# Substitutions in a minibinder against an archaeal ArsR family regulator

## The starting interface

The target is an ArsR family transcriptional regulator from Archaea, possibly a single domain of it.

Target sequence: MKTLSDEEAEKFIMNILREKGKMKTGDVEKEMEKLGAKCPDESVRFLSMLRMKNKIKGKLSVEDKGWMWWI

Starting design, a 78-residue minibinder: NEKQRKILKTLIDKLEKIFEIVKKRVEERGGKGIEEFRDLQYSLRAIKYLAENPNFNFEEILENIAYAAKQEIKLLAQ

Co-folded model of the target and the binder:
Amino acid sequence: MKTLSDEEAEKFIMNILREKGKMKTGDVEKEMEKLGAKCPDESVRFLSMLRMKNKIKGKLSVEDKGWMWWI
Amino acid sequence: NEKQRKILKTLIDKLEKIFEIVKKRVEERGGKGIEEFRDLQYSLRAIKYLAENPNFNFEEILENIAYAAKQEIKLLAQ
Repeated sequence: MKTLSDEEAEKFIMNILREKGKMKTGDVEKEMEKLGAKCPDESVRFLSMLRMKNKIKGKLSVEDKGWMWWI
Repeated sequence: NEKQRKILKTLIDKLEKIFEIVKKRVEERGGKGIEEFRDLQYSLRAIKYLAENPNFNFEEILENIAYAAKQEIKLLAQ
């Protein structure tokens, strides 16, 4: 398990969402673990940062009982 | 505006205090409701990060706070 830099973490998250589509925060963390990668901090921080940069979308979904993220 | 930011900070602080009570309750129940608790935790973290954005959407964040408060109540009622 390798802790990624901030820039690497954003790139890994973008690739996961690009390949697998819309998913919950916890699902992003699971996909990162499958790749042997780990954010240097919370994955929510990087998902929120990507959203603020308009690189991904994110919305609280009542139906899915949590935040969903997608490109 | 600064008034909106102060309101959000106050509400978020209250949500965090209640969150700690919810956490203790879930632990006392041997982890029943742990998936819902994790979703709540993620939601609170997202709310905090979004509220730090200089161009935050006040109505969106308020809606998220209301949802989180409902989830806290739901978990405390179990």

All structures, and all judgments of whether binding strengthens, weakens or holds, are computed rather than measured.

The binder meets the target mainly through helices 2 and 3. On helix 2, D39 and R45 form salt bridges with target K24 and E42, while Y42 lies against target T25, G26, E29 and V44 and hydrogen-bonds to E29. Binder A46 touches target W67, Y49 covers target V44, R45 and S48, and L50 contacts target R51 and W67.

In the following loop, binder N53 meets target M52. On helix 3, E60 pairs with target R51, N64 contacts target L60 and hydrogen-bonds to target W67, and Y67 rests on target L60 and V62.

Each variant is compared with the working design, the best one so far. Substitutions always refer to the binder.

## Helices 2 and 3 and the loop between them

Y42F with N64Q is predicted to be deleterious. Phenylalanine lacks the hydroxyl that can bond to target E29, and glutamine lengthens the side chain that bonds to target W67. Either could disturb a hydrogen bond, but the complex cannot be modelled reliably, so the new contacts are unknown.

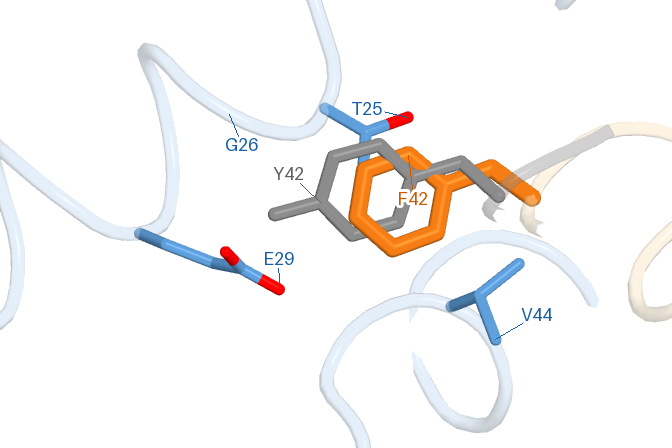
Y42F beside target T25, G26, E29 and V44, with the old side chain gray, the new one orange and target residues blue. Only one of the repeated predictions is pictured each time, with dashes for its possible hydrogen bonds; the text counts only contacts that most of the models share.

With I21L, Y42R and N53L, predicted affinity falls. Binder I21, on helix 1, has no consistent target contact. The other substitutions remove the ring beside target T25 and G26 and put a nonpolar group by target M52. No dependable pose emerges to separate their effects.

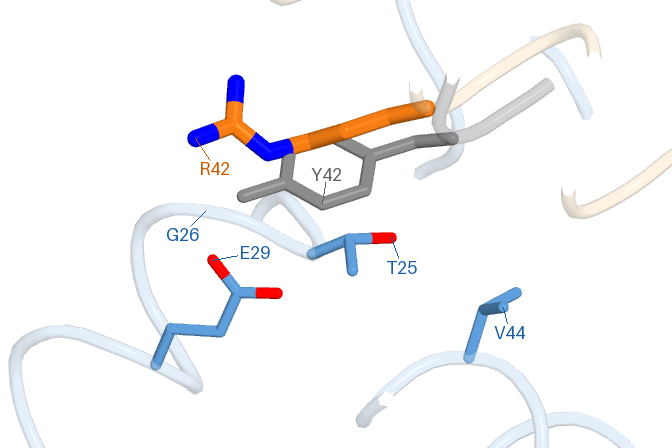
Y42R with target T25, G26, E29 and V44.

The variant carrying Y49V and N64R is predicted to bind worse, and its placement is uncertain. Valine offers much less surface to the target helix bearing V44 and S48, while arginine replaces a compact partner for target W67 with a long, charged one.

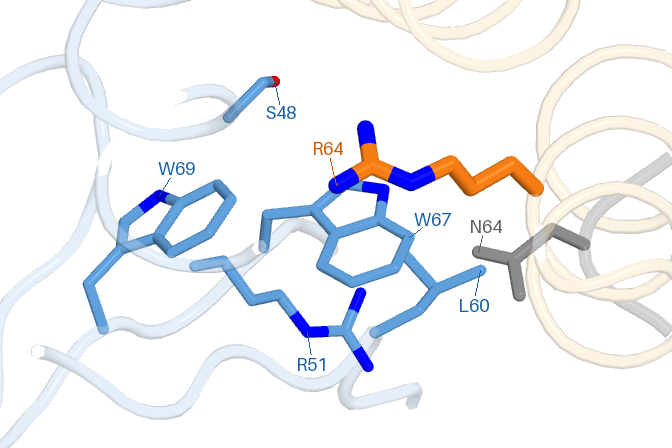
N64R among target S48, R51, L60, W67 and W69.

D39V plus R45G is predicted to be damaging. The pair removes the charges that engage target K24 and E42, and glycine may also weaken helix 2. Without a reliable pose, these explanations remain inferences.

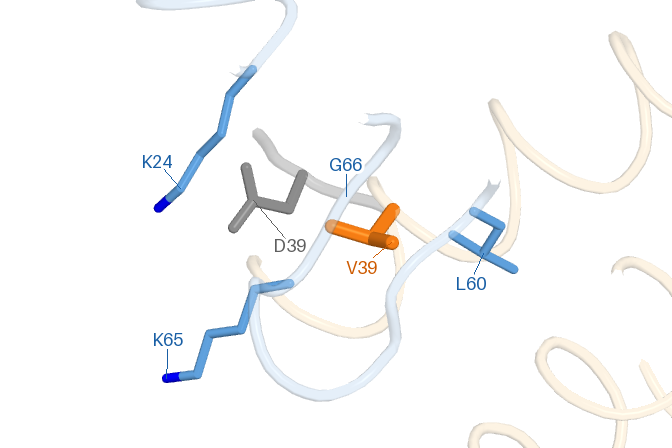
D39V near target K24, L60, K65 and G66.

N53D, in the loop, is predicted to be beneficial and enters the working design. Aspartate keeps the contact with target M52, while binder Y49 now reaches target E42 and binder L50 reaches target M52. The added negative charge may suit a surface bearing target R51, although no new salt bridge appears.

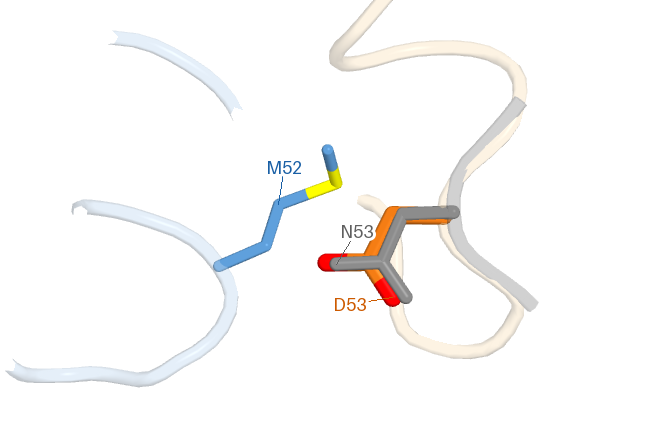
N53D next to target M52.

D39K is predicted to be strongly deleterious, and no trustworthy pose remains. The substitution puts a positive charge where aspartate paired with target K24, probably exchanging attraction for repulsion.

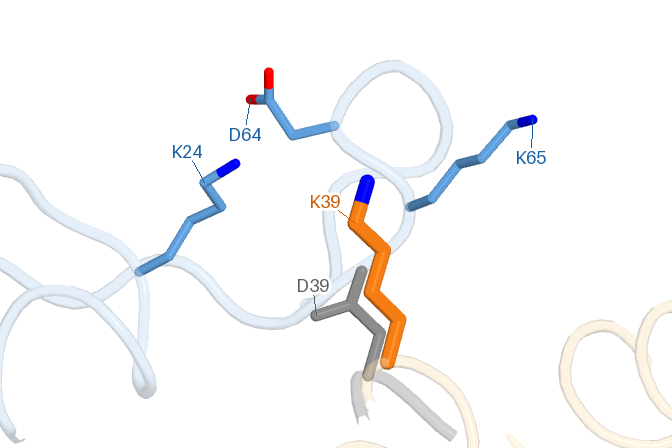
D39K with target K24, D64 and K65.

When A46W is combined with D53I, predicted affinity falls sharply. Tryptophan may crowd the space where alanine met target W67, and isoleucine removes the newly acquired charge beside target M52. The pose is too uncertain to assign the loss to either.

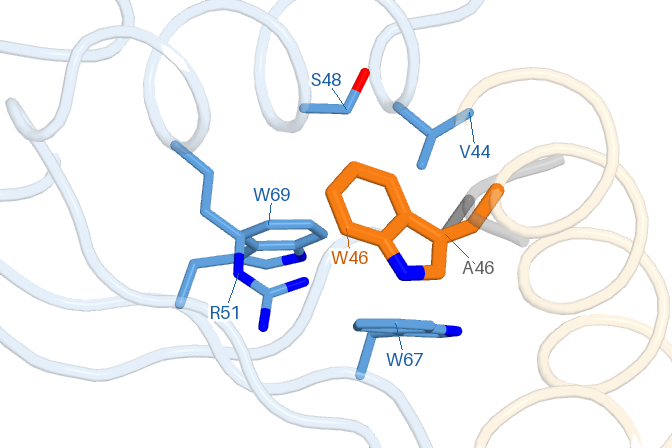
A46W among target V44, S48, R51, W67 and W69.

D39S, A46R and Y49H together are predicted to bind much worse, with no settled pose. Serine cannot form the salt bridge to target K24, and arginine brings bulk and charge against target W67. Histidine shortens the side chain that, in the working design, hydrogen-bonds to target E42.

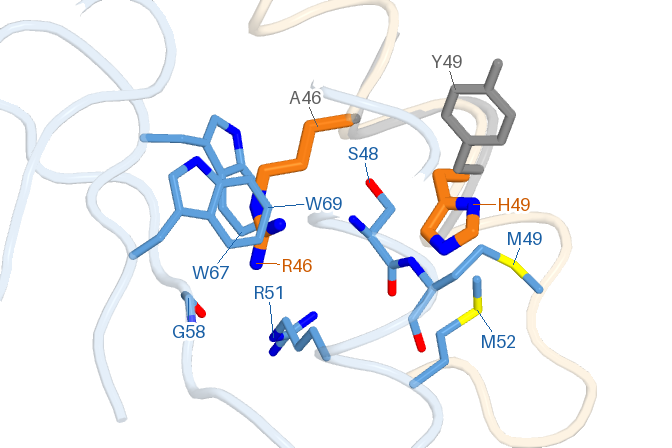
Y49H and A46R, laid onto the earlier design's pose, near target S48, R51, M52, W67 and W69.

The combination of R45N, Y49K and N64R is predicted to be highly damaging. It replaces the binder's partners for target E42, sets a lysine near target R45, and alters the hydrogen-bonding partner of target W67. Charge mismatch is plausible, but the binding geometry is unresolved.

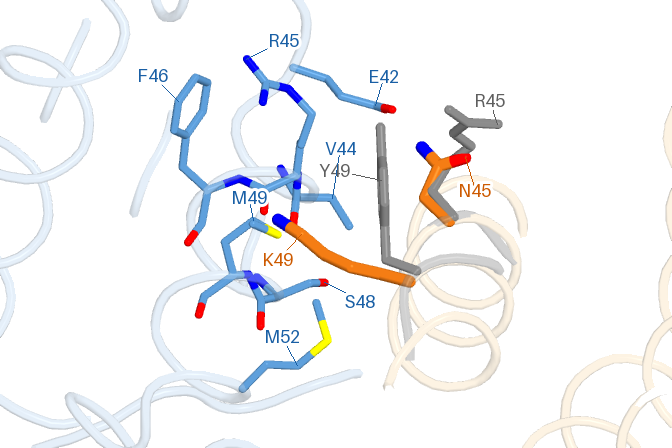
Y49K and R45N, laid onto the earlier design's pose, near target E42, V44, R45 and S48.

For Y42K, L50M and E60Q, predicted affinity drops steeply, again without a credible pose. Lysine gives up the ring that covered target T25, G26 and V44. Methionine is a more flexible neighbor for target W67, and glutamine lacks the charge that paired with target R51.

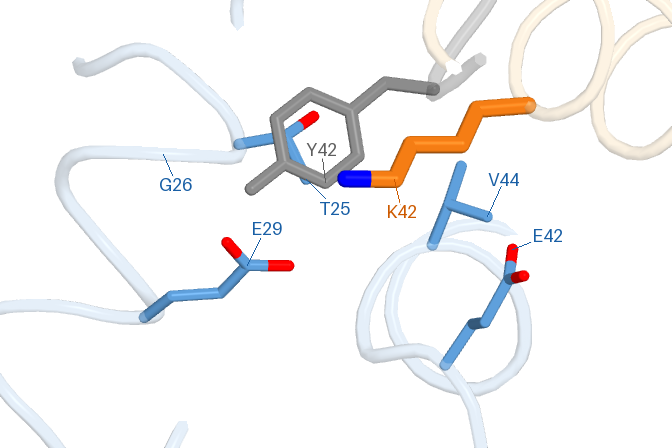
Y42K beside target T25, G26, E29, E42 and V44.

## The middle of helix 2

Y42H, S43L and A46T are together predicted to be strongly advantageous, and all three are carried forward. Histidine keeps the hydrogen bond to target E29 and the contact with T25, but leaves G26 and V44. Threonine extends from target W67 to W69, suggesting that a slightly larger side chain fits this aromatic patch. Leucine, like serine, only grazes target L60 and W67.

Meanwhile, binder R45 shifts from target E42 to D41, losing its salt bridge, and binder Y49 loses its hydrogen bond to target E42. The gain comes despite these losses and cannot be credited to one substitution from this variant.

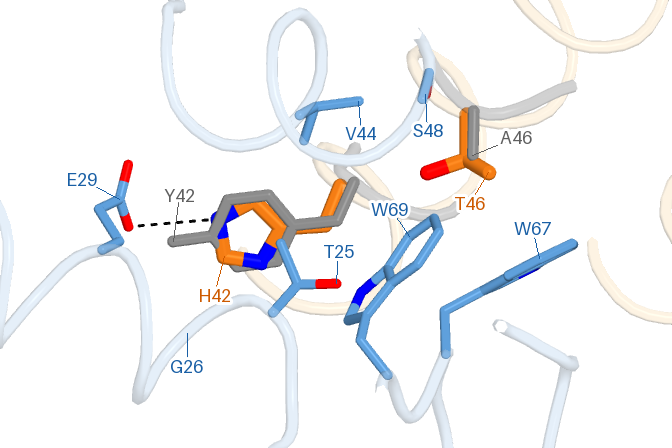
Y42H and A46T with target T25, G26, E29, V44, S48, W67 and W69.

T46L with Y49L is predicted to be deleterious. Each leucine touches the same target residues as its predecessor: W67 and W69 for position 46, and V44, R45 and S48 for position 49. Binder R45 even recovers its salt bridge to target E42. The contacts do not explain the decline, though a poorer fit of shapes might.

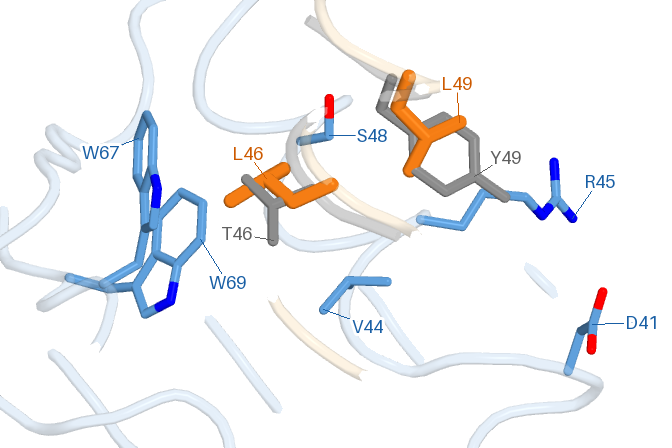
Y49L and T46L against target D41, V44, R45, S48, W67 and W69.

## Helix 1

The pair I18K and F19E is predicted to bind better and joins the working design. Neither position makes a lasting target contact before or after, so any effect is presumably indirect, perhaps through how the helices sit together. Binder R45 returns from target D41 to its salt bridge with E42, and binder Y49 regains its hydrogen bond to that glutamate.

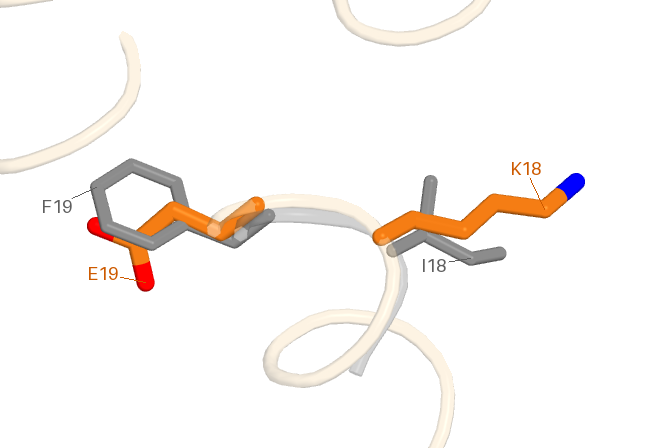
I18K and F19E, with no target residue close enough to be drawn.

## Contacts along the target's helices and strands

With Y49F and E60D, predicted affinity falls. Phenylalanine still covers target V44, R45 and S48 but, lacking a hydroxyl, loses the bond to target E42. On helix 3, aspartate no longer pairs with target R51, probably because it is too short. Either loss could account for the outcome.

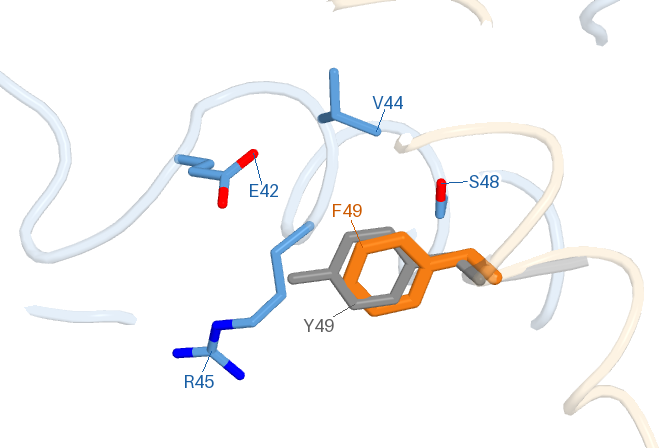
Y49F with target E42, V44, R45 and S48.

L43F plus Y67Q is predicted to be severely damaging. Phenylalanine makes fuller contact with target L60 and W67 than leucine did, whereas glutamine keeps target L60 but loses V62. Binder Y49 also loses its hydrogen bond to target E42, and binder R45 no longer lies against that residue. The larger ring may displace helix 2, or the nonpolar patch at target V62 may need tyrosine's broad surface.

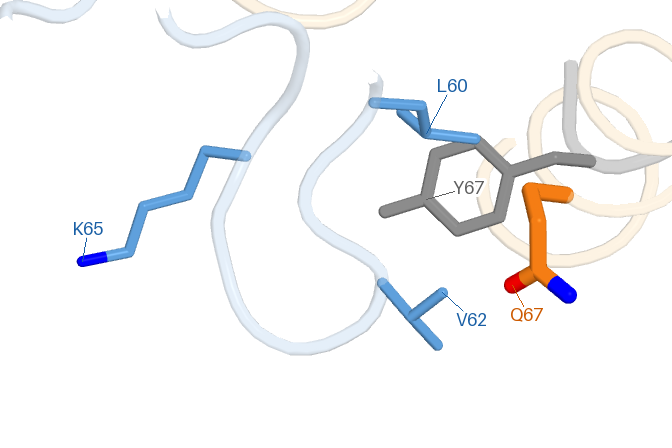
Y67Q beside target L60, V62 and K65.

The variant with H42R and T46A is predicted to bind far worse. Arginine forms a salt bridge with target E29 and touches T25 and G26, while alanine retains target W67 but loses W69. The new charge pair evidently does not secure a gain; the lost tryptophan contact or arginine's flexibility may outweigh it.

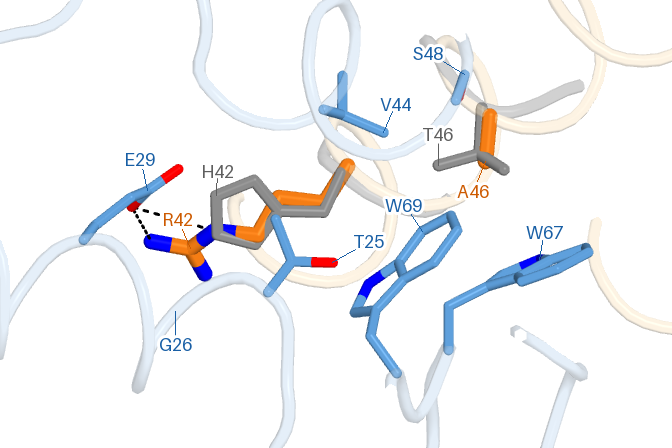
H42R and T46A with target T25, G26, E29, V44, S48, W67 and W69.

L43S, which restores the starting residue, is predicted to be strongly deleterious. Both side chains only brush target L60 and W67, yet with serine, binder R45 and Y49 lose their polar links to target E42. This single substitution shows that leucine matters in the working design. It may help seat helix 2 or favor its helical shape, since its direct contacts explain little.

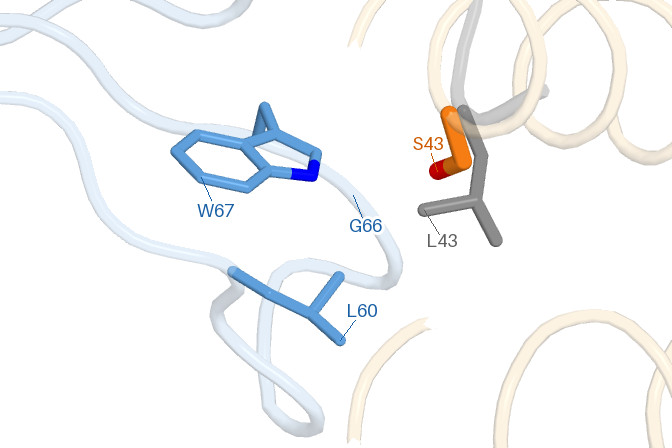
L43S near target L60, G66 and W67.

L50M is predicted to bind worse. Both residues rest on target W67, so the contacts offer no explanation, although the less flexible leucine may fit more snugly.

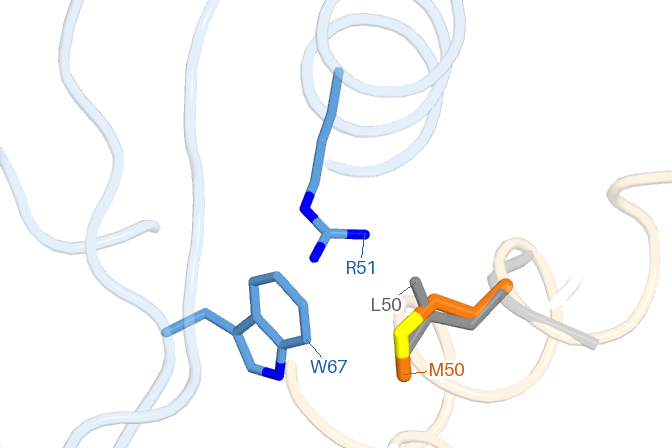
L50M with target R51 and W67.

## The resulting interface

The best design carries I18K, F19E, Y42H, S43L, A46T and N53D. It is predicted to bind far better than the starting design, and its interface is modelled with confidence.

Final sequence: NEKQRKILKTLIDKLEKKEEIVKKRVEERGGKGIEEFRDLQHLLRTIKYLAEDPNFNFEEILENIAYAAKQEIKLLAQ

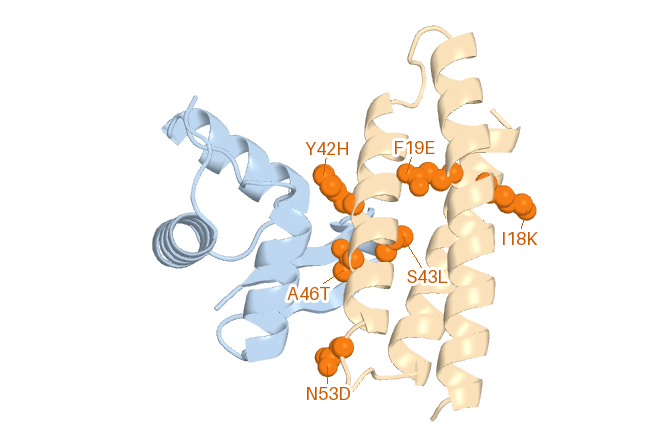
The whole final complex, with the target pale blue, the binder pale orange and side chains that differ from the start as orange spheres.

The predictions favor a binder that covers the target's L60, W67 and W69 patch with moderately sized side chains. Leucines at binder positions 43 and 50 have support from single substitutions. Threonine at position 46 reaches both tryptophans, and variants with tryptophan, arginine, leucine or alanine introduced there all fare worse, though always alongside other changes.

Around this patch, the favored design keeps binder Y49 across target V44, R45 and S48, Y67 on target L60 and V62, and N64 bonded to target W67. Its polar partners are D39 for target K24, H42 for target E29, R45 for target E42 and E60 for target R51. Apart from D39, support for these comes from combined substitutions. Aspartate is preferred to asparagine at loop position 53, and the charged pair K18 and E19 appears to help from outside the interface.

The clearest things to avoid are a positive charge facing target K24 and a small polar residue at binder position 43. The predictions also caution against giving up the interface tyrosines at positions 49 and 67, and against assuming that an extra salt bridge or fuller contact means stronger binding.